# A two-helix minibinder on a rubrerythrin-like domain

The target is a rubrerythrin diiron-binding domain-containing protein from an unclassified Nitrospirota bacterium. Rubrerythrins are iron proteins whose metal sites are held in a helical bundle. No laboratory measurement enters here: every structure and every binding outcome is a computational prediction.

Target sequence: MRSGFAAILKTLNLNLDMEKNALRIYREFAEKVMDKGLKDFFVKLAKAESGHINALANVVRMINEKTFDVSFFCPVCGWRINFGKDPHVGDATRCRMCGVSFELTEENGDFNFKRIS

The target's site is mostly helical. Greasy side chains such as Phe5, Ile8, Phe29, Leu38 and Phe41 run along it, interspersed with charged ones: Glu19, Glu28, Lys32 and Glu49.

The binder has 69 residues. Its helix 1 and helix 2 both lie against the target. Each variant below is compared with the template, the best design so far, which at first is this one.

Starting binder sequence: VAELFRRMAAQHEAGFIAAKRLVRELVPDRALADEILRRLEALRRVQRRGYRALREIAPELERYLRENQ

In silico complex, binder last:
Amino acid sequence: MRSGFAAILKTLNLNLDMEKNALRIYREFAEKVMDKGLKDFFVKLAKAESGHINALANVVRMINEKTFDVSFFCPVCGWRINFGKDPHVGDATRCRMCGVSFELTEENGDFNFKRIS
Amino acid sequence: VAELFRRMAAQHEAGFIAAKRLVRELVPDRALADEILRRLEALRRVQRRGYRALREIAPELERYLRENQ
């Protein structure tokens, strides 16, 4: 999954950063307020953010660790091209619909592909 | 996954409402209270945008996870 996958991971990672920032801010507020009950409340909020960070990180891990198929949409006909699980750069596949062949490549740390026929 | 994202958003909203009330009641230094309230509101806005984005990708994420099970 190329564009949709990248957008999903980008959104998850941006929200992870947001949750980490919220955690930092709540800890800061806990330090600044004098009331013990309010300190404990901000500490509780910070702990909730930690739980949300763990939940989002687990979703990211599930995407990466479950070894989803590396697939793209054929630029010639729109049919799904699938390089399978745990593919390597240089692996080739063929679109079932149009017969055009593609090679798996790597670009900016992410999988991509190029036409070879 | 959509339920997880919805639950996270509800928890933040409830926590924000309670935080504002408690800061108004329990922080006697008005300048500090105003600073915290301003920053809480800014944080609420950022988080609302973030959770909206999570809910928007939730259907595609759920479909994607089903296809790769």

## 1. A19M, L26F, Q47E

For this binder, A19M, L26F and Q47E together are predicted to hinder binding severely, so the template stays. In the template, binder Ala19 lightly touches target Phe41, Phe42 and Leu45, Leu26 packs against Asp35 and Leu38, and Gln47 on helix 2 rests on Met18. The variant has no reliable modelled pose, so its new contacts cannot be read. Added bulk on helix 1 may be part of the problem, but the three substitutions are not separated.

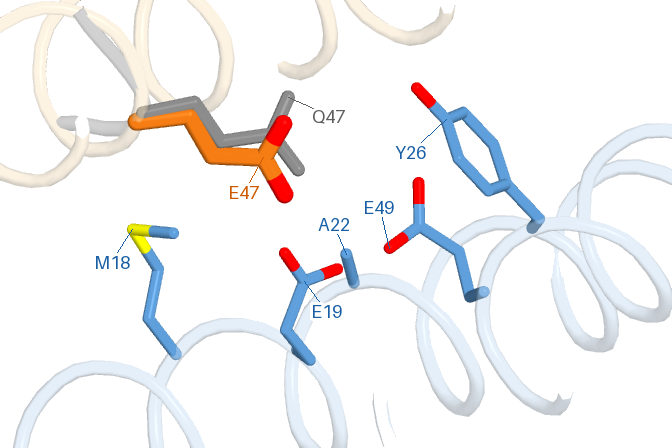
Q47E laid onto the template's pose, with the old side chain gray, the new one orange, and target residues including Met18, Glu19 and Glu49 blue. Dashes in these pictures mark polar contacts in a single prediction; a bond that most other predictions lack is treated as absent in the text.

## 2. L4A, L40V, E67P

Our model estimates that L4A, L40V and E67P leave binding about unchanged; the template is kept. Binder Leu4, on helix 1, loses its packing on target Ala55 when it becomes alanine. On helix 2, Val40 still packs on Phe29, as Leu40 does. Pro67, in the tail, only grazes Lys66. A shorter greasy side chain probably suffices beside Phe29.

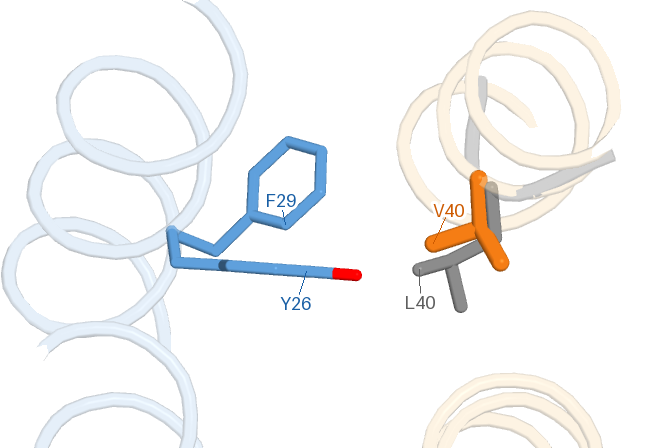
L40V beside target residues Tyr26 and Phe29.

## 3. M8L, L43S, I57E

The complex formed by the target and the binder bearing M8L, L43S and I57E is predicted to be far looser than with the template, which stands. In the template, binder Met8 packs on target His52 and Leu56, Leu43 on Ala22, Ile25 and Tyr26, and Ile57 on Ile8 and Thr11. The variant's pose is too uncertain to show what replaces them. Two of the changes put polar side chains where greasy ones were buried against the target, a likely cost, though the trio cannot be untangled.

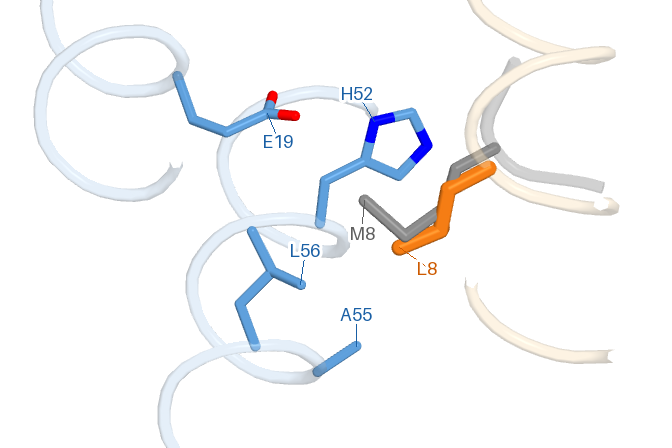
M8L near target residues Glu19, His52, Ala55 and Leu56.

## 4. R39M, Y51F, L54I

Taken together, R39M, Y51F and L54I give a variant that may well bind the target much less tightly than the template, by prediction; the template remains. All three sit on helix 2. Binder Arg39 forms a salt bridge with target Glu28 and packs on Phe29, Tyr51 hydrogen-bonds to Glu19 and packs on Met18, and Leu54 packs on Asn15 and Leu56. No trustworthy pose emerges for the variant. Methionine cannot replace arginine's charge opposite Glu28, which may contribute.

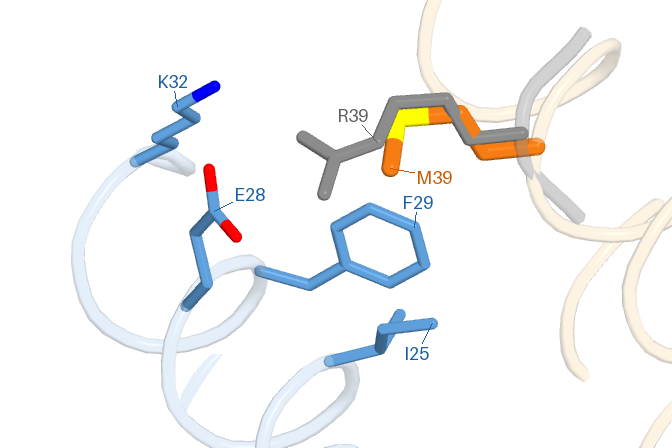
R39M near target residues Ile25, Glu28, Phe29 and Lys32.

## 5. H12A, A58E, Y64L

For this binder, H12A, A58E and Y64L together are predicted to help binding, and the variant becomes the new template. Binder His12, on helix 1, hydrogen-bonds to target Glu19, Glu49 and His52; Ala12 makes no lasting contact. Position 58 touches nothing before or after. Leu64, near the end of helix 2, keeps tyrosine's packing on Phe5 and adds Ile63. Elsewhere, binder Gln47 now hydrogen-bonds to Glu49 and Tyr51 to His52, which may offset the lost histidine. Which substitution matters most is unknown.

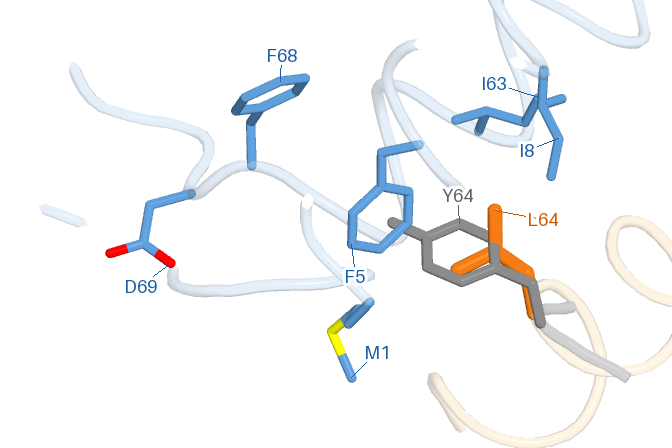
Y64L near target residues including Phe5, Ile8, Ile63 and Phe68.

## 6. A19L

Our model estimates that A19L greatly diminishes binding, so the template is unchanged. Leucine turns alanine's light touch on target Phe41, Phe42 and Leu45 into fuller packing. Yet on helix 2, binder Glu35 loses its salt bridge with Lys32, Val46 its packing on Met18, and Ile57 its packing on Leu12. The larger side chain probably crowds helix 1 and costs contacts elsewhere.

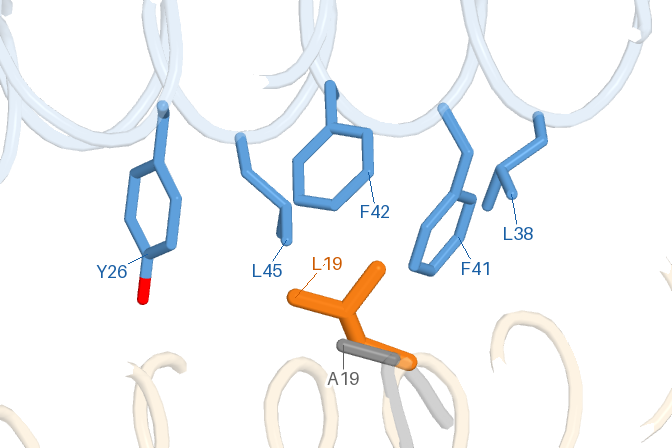
A19L near target residues Phe41, Phe42 and Leu45, with the old binder laid onto the new pose.

## 7. V23Y, Q47A, L65Y

The complex formed by the target and the binder bearing V23Y, Q47A and L65Y is predicted to be far looser than with the template, which is retained. In the template, binder Val23 packs on target Phe42, Gln47 rests on Met18 and hydrogen-bonds to Glu49, and Leu65 packs on Met62. The variant yields no dependable pose. Alanine cannot make glutamine's side-chain hydrogen bond, and two tyrosines add bulk; either could matter.

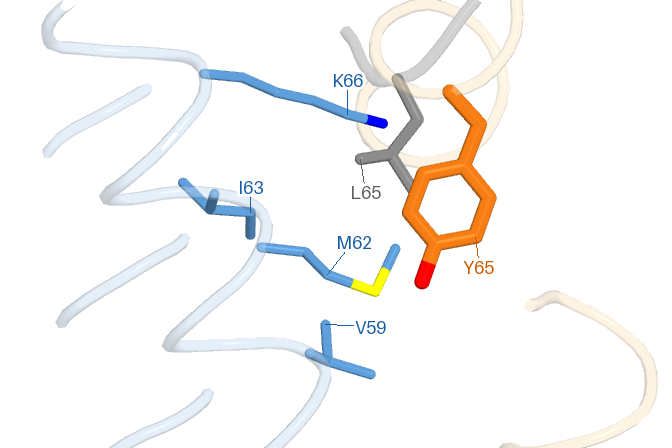
L65Y near target residues Val59, Met62, Ile63 and Lys66.

## 8. E3G

Taken alone, the E3G variant may well bind the target more tightly than the template, by prediction, and it becomes the new template. Binder residue 3 lies in the loop before helix 1 and has no steady contact with the target as either glutamate or glycine. The contacts therefore do not explain the gain.

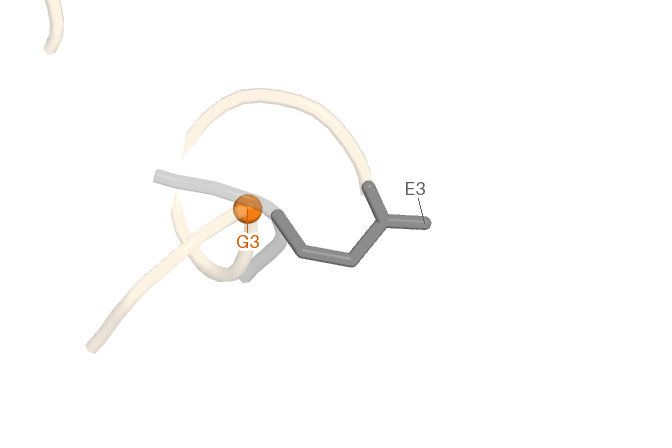
E3G, with no target residue close enough to be drawn.

## 9. E35K

For this binder, E35K is predicted to hinder binding, and the template stays. Binder Glu35, on helix 2, forms a salt bridge with target Lys32, although it also sits near the like-charged Glu28. Lys35 makes no steady contact, and neighbouring Leu32 loses its packing on Lys32. The likely reason is charge: lysine repels the lysine that glutamate attracts.

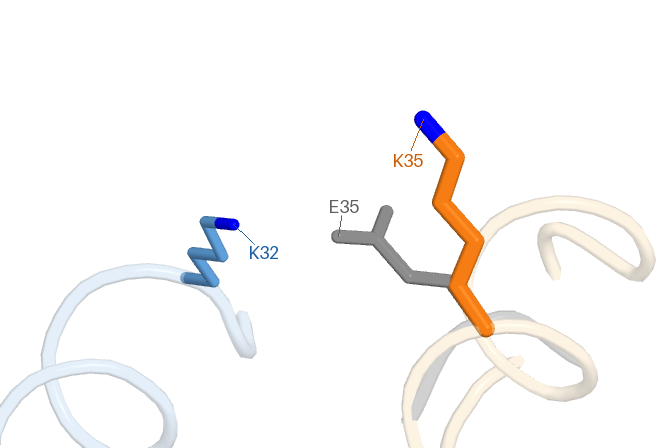
E35K beside target residue Lys32.

## 10. Y51Q

Our model estimates that Y51Q leaves binding about unchanged, so the template is kept. Binder Tyr51, on helix 2, hydrogen-bonds to target Glu19 and His52. Gln51 makes neither bond and only brushes Asn15. Those hydrogen bonds apparently add little to the predicted strength.

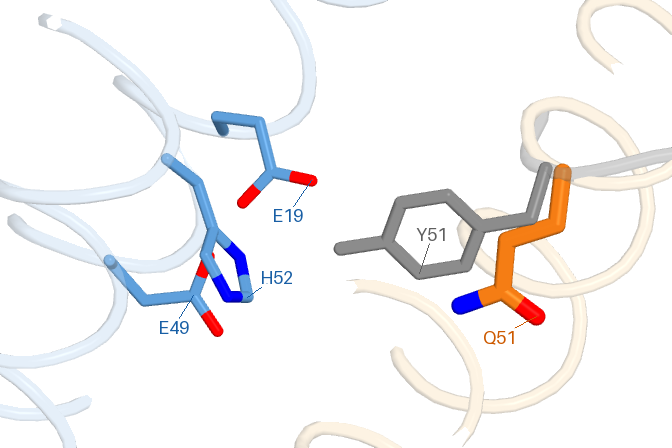
Y51Q near target residues Glu19, Glu49 and His52.

## 11. L22K, L26H, V46E

The complex formed by the target and the binder bearing L22K, L26H and V46E is predicted to be tighter than with the template, and this variant takes over as template. On helix 1, Lys22 still packs on target Leu38 and Phe41, as Leu22 does, while His26 keeps Asp35 but gives up Leu38. On helix 2, Glu46 still packs on Met18. The long side chains of lysine and glutamate can probably pack through their carbon portions despite their charge. The gain belongs to the trio, not to any one member.

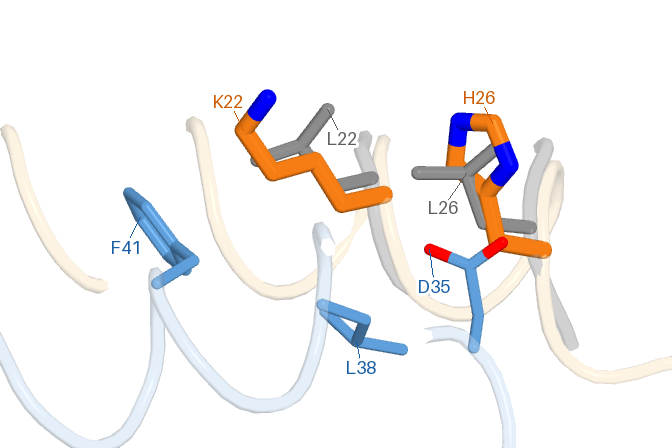
L22K and L26H near target residues Asp35, Leu38 and Phe41.

## 12. M8Y, L54N, N68I

Taken together, M8Y, L54N and N68I give a variant that may well bind the target less tightly than the template, by prediction; the template remains. Binder Tyr8 keeps target His52 but loses Leu56. Asn54 keeps Asn15 but loses Leu12 and Leu56. In the tail, Ile68 packs on Lys66, where Asn68 only grazes Phe68. Polar asparagine is a poor match for the greasy Leu12 and Leu56, a plausible part of the loss.

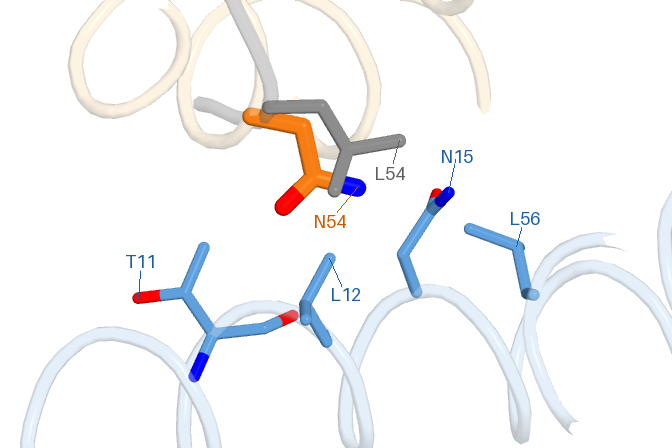
L54N near target residues Thr11, Leu12, Asn15 and Leu56.

## 13. K22L, Q47E, L64I

For this binder, K22L, Q47E and L64I together are predicted to hinder binding, so the template stands. Leu22 packs on target Leu38 and Phe41 just as Lys22 does. Glu47 still rests on Met18, but glutamine's hydrogen bonds to Glu19 and Glu49 give way to like charges side by side. Ile64 loses Phe5 and merely grazes Ile8 and Lys66. Repulsion at position 47 is a likely contributor, though not an isolated one.

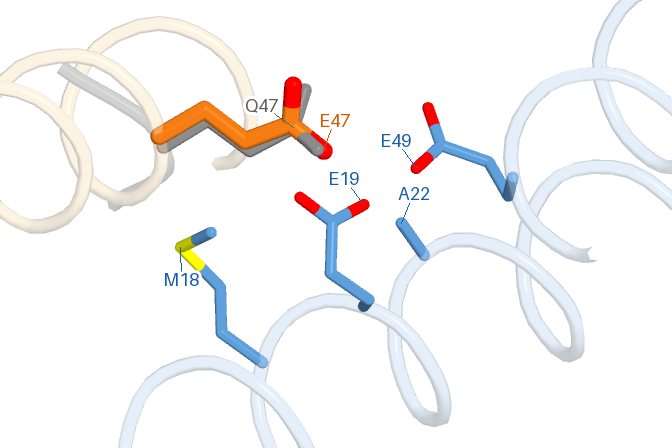
Q47E near target residues Met18, Glu19, Ala22 and Glu49.

## 14. K22I

Our model estimates that K22I greatly diminishes binding; the template is unchanged. Binder Ile22 still packs on target Phe41 but loses Leu38. Nearby, His26 trades Asp35 for Leu38, and Ala19 settles onto Phe41. Isoleucine's shorter reach may explain the lost contact, but these modest shifts do not account for so large a drop.

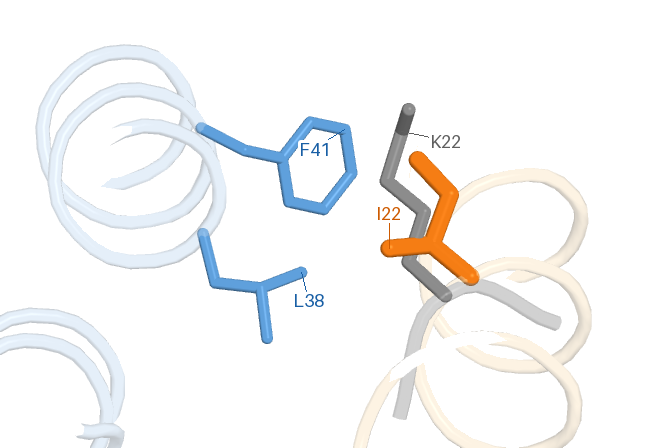
K22I beside target residues Leu38 and Phe41.

## 15. L4Q, F16L, R66E

The complex formed by the target and the binder bearing L4Q, F16L and R66E is predicted to be about as tight as with the template, which is retained. Binder Gln4 only skims target Ala55 and Val59, where Leu4 packs on Ala55. Leu16 packs on Tyr26, which Phe16 barely meets. Position 66 of the binder has no steady contact either way. Position 4 seems to lie where little depends on side-chain type.

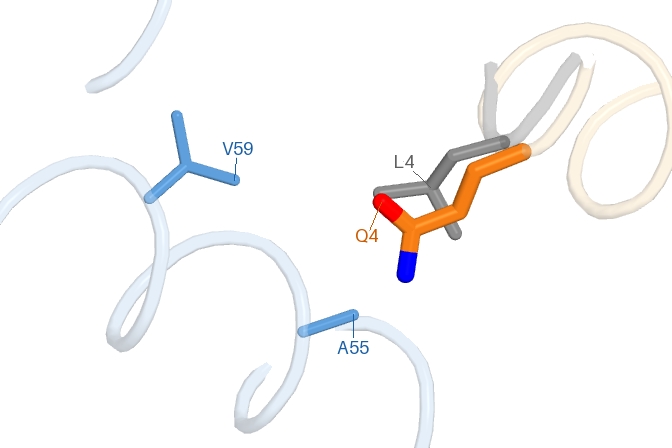
L4Q near target residues Ala55 and Val59.

## 16. I36L, L61H, L64K

Taken together, I36L, L61H and L64K give a variant that may well bind the target less tightly than the template, by prediction; the template stays. All three lie on helix 2. Leu36 keeps isoleucine's packing on target Phe29. His61 leaves Val59 and Ile63 for Phe73 and Gly78, and Lys64 loses Phe5 without a steady replacement. Polar side chains probably suit this greasy end of the site poorly.

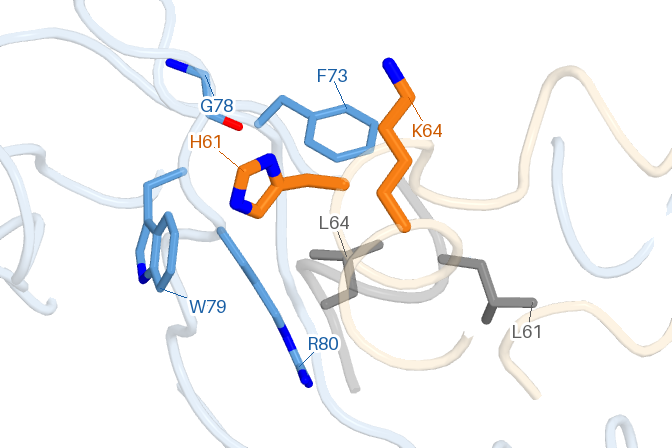
L61H and L64K near target residues Phe73, Gly78, Trp79 and Arg80, with the old binder laid onto the new pose.

## 17. Y51F

For this binder, Y51F is predicted to be about neutral for binding, and the template is kept. Binder Phe51 loses tyrosine's hydrogen bonds to target Glu19 and His52 and only lightly touches them and Asn15. Without a hydroxyl, phenylalanine cannot make those side-chain bonds, and the prediction hardly registers their absence.

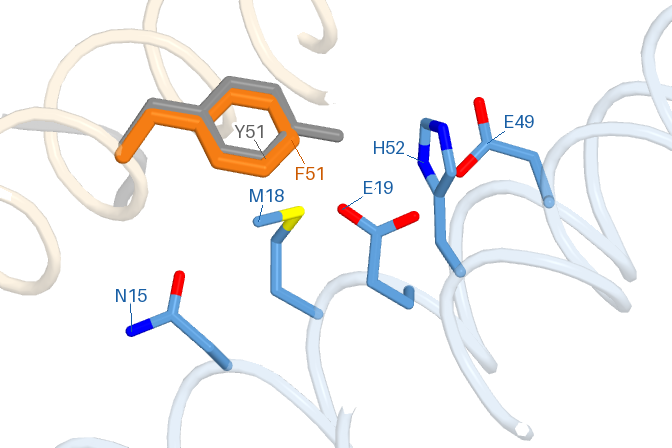
Y51F near target residues Asn15, Met18, Glu19, Glu49 and His52.

## The final design

The best design is the template set by L22K, L26H and V46E, which also carries H12A, A58E, Y64L and E3G. It is predicted to bind far more tightly than the starting binder, with a confident modelled interface.

Final binder sequence: VAGLFRRMAAQAEAGFIAAKRKVREHVPDRALADEILRRLEALRREQRRGYRALREIEPELERLLRENQ

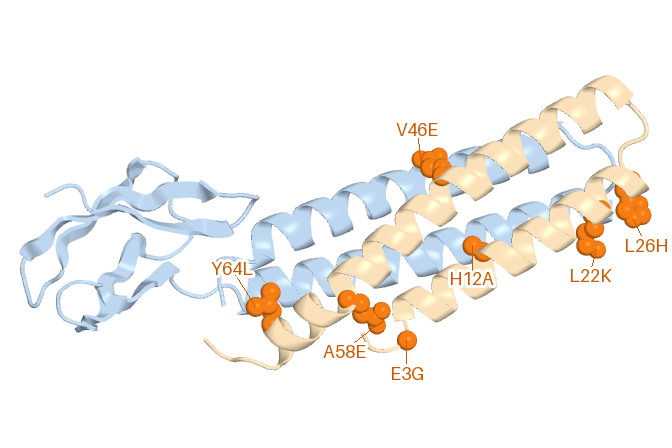
The whole final complex, target pale blue and binder pale orange, with the side chains that differ from the start as orange spheres.

## What this target wants from a binder

The predictions favor a greasy stripe along helix 2. Binder Ile36 and Leu40 meet target Phe29, Leu43 meets Ala22, Ile25 and Tyr26, and Leu54, Ile57, Leu61 and Leu64 continue towards Phe5 and Ile63. Aliphatic side chains suit these positions. Polar replacements at 43, 54, 57, 61 and 64 appear only in losing groups, so the warning against them is reasonable but not isolated.

Charge needs matching. Glutamate at 35 faces target Lys32, and its reversal to lysine is costly on its own. Arginine at 39 pairs with Glu28, though its replacement is tested only in company. Glutamine at 47 suits Glu19 and Glu49; glutamate and alanine there occur only in losing groups.

On helix 1, position 19 is best kept small, since leucine alone is strongly unfavorable. Position 22 favors lysine over isoleucine; leucine there is less clearly judged. Positions 4 and 51 are forgiving, and glycine at 3 helps for reasons the contacts do not reveal. Above all, a new contact is no guarantee of a better prediction: A19L gains packing where it sits and still loses overall.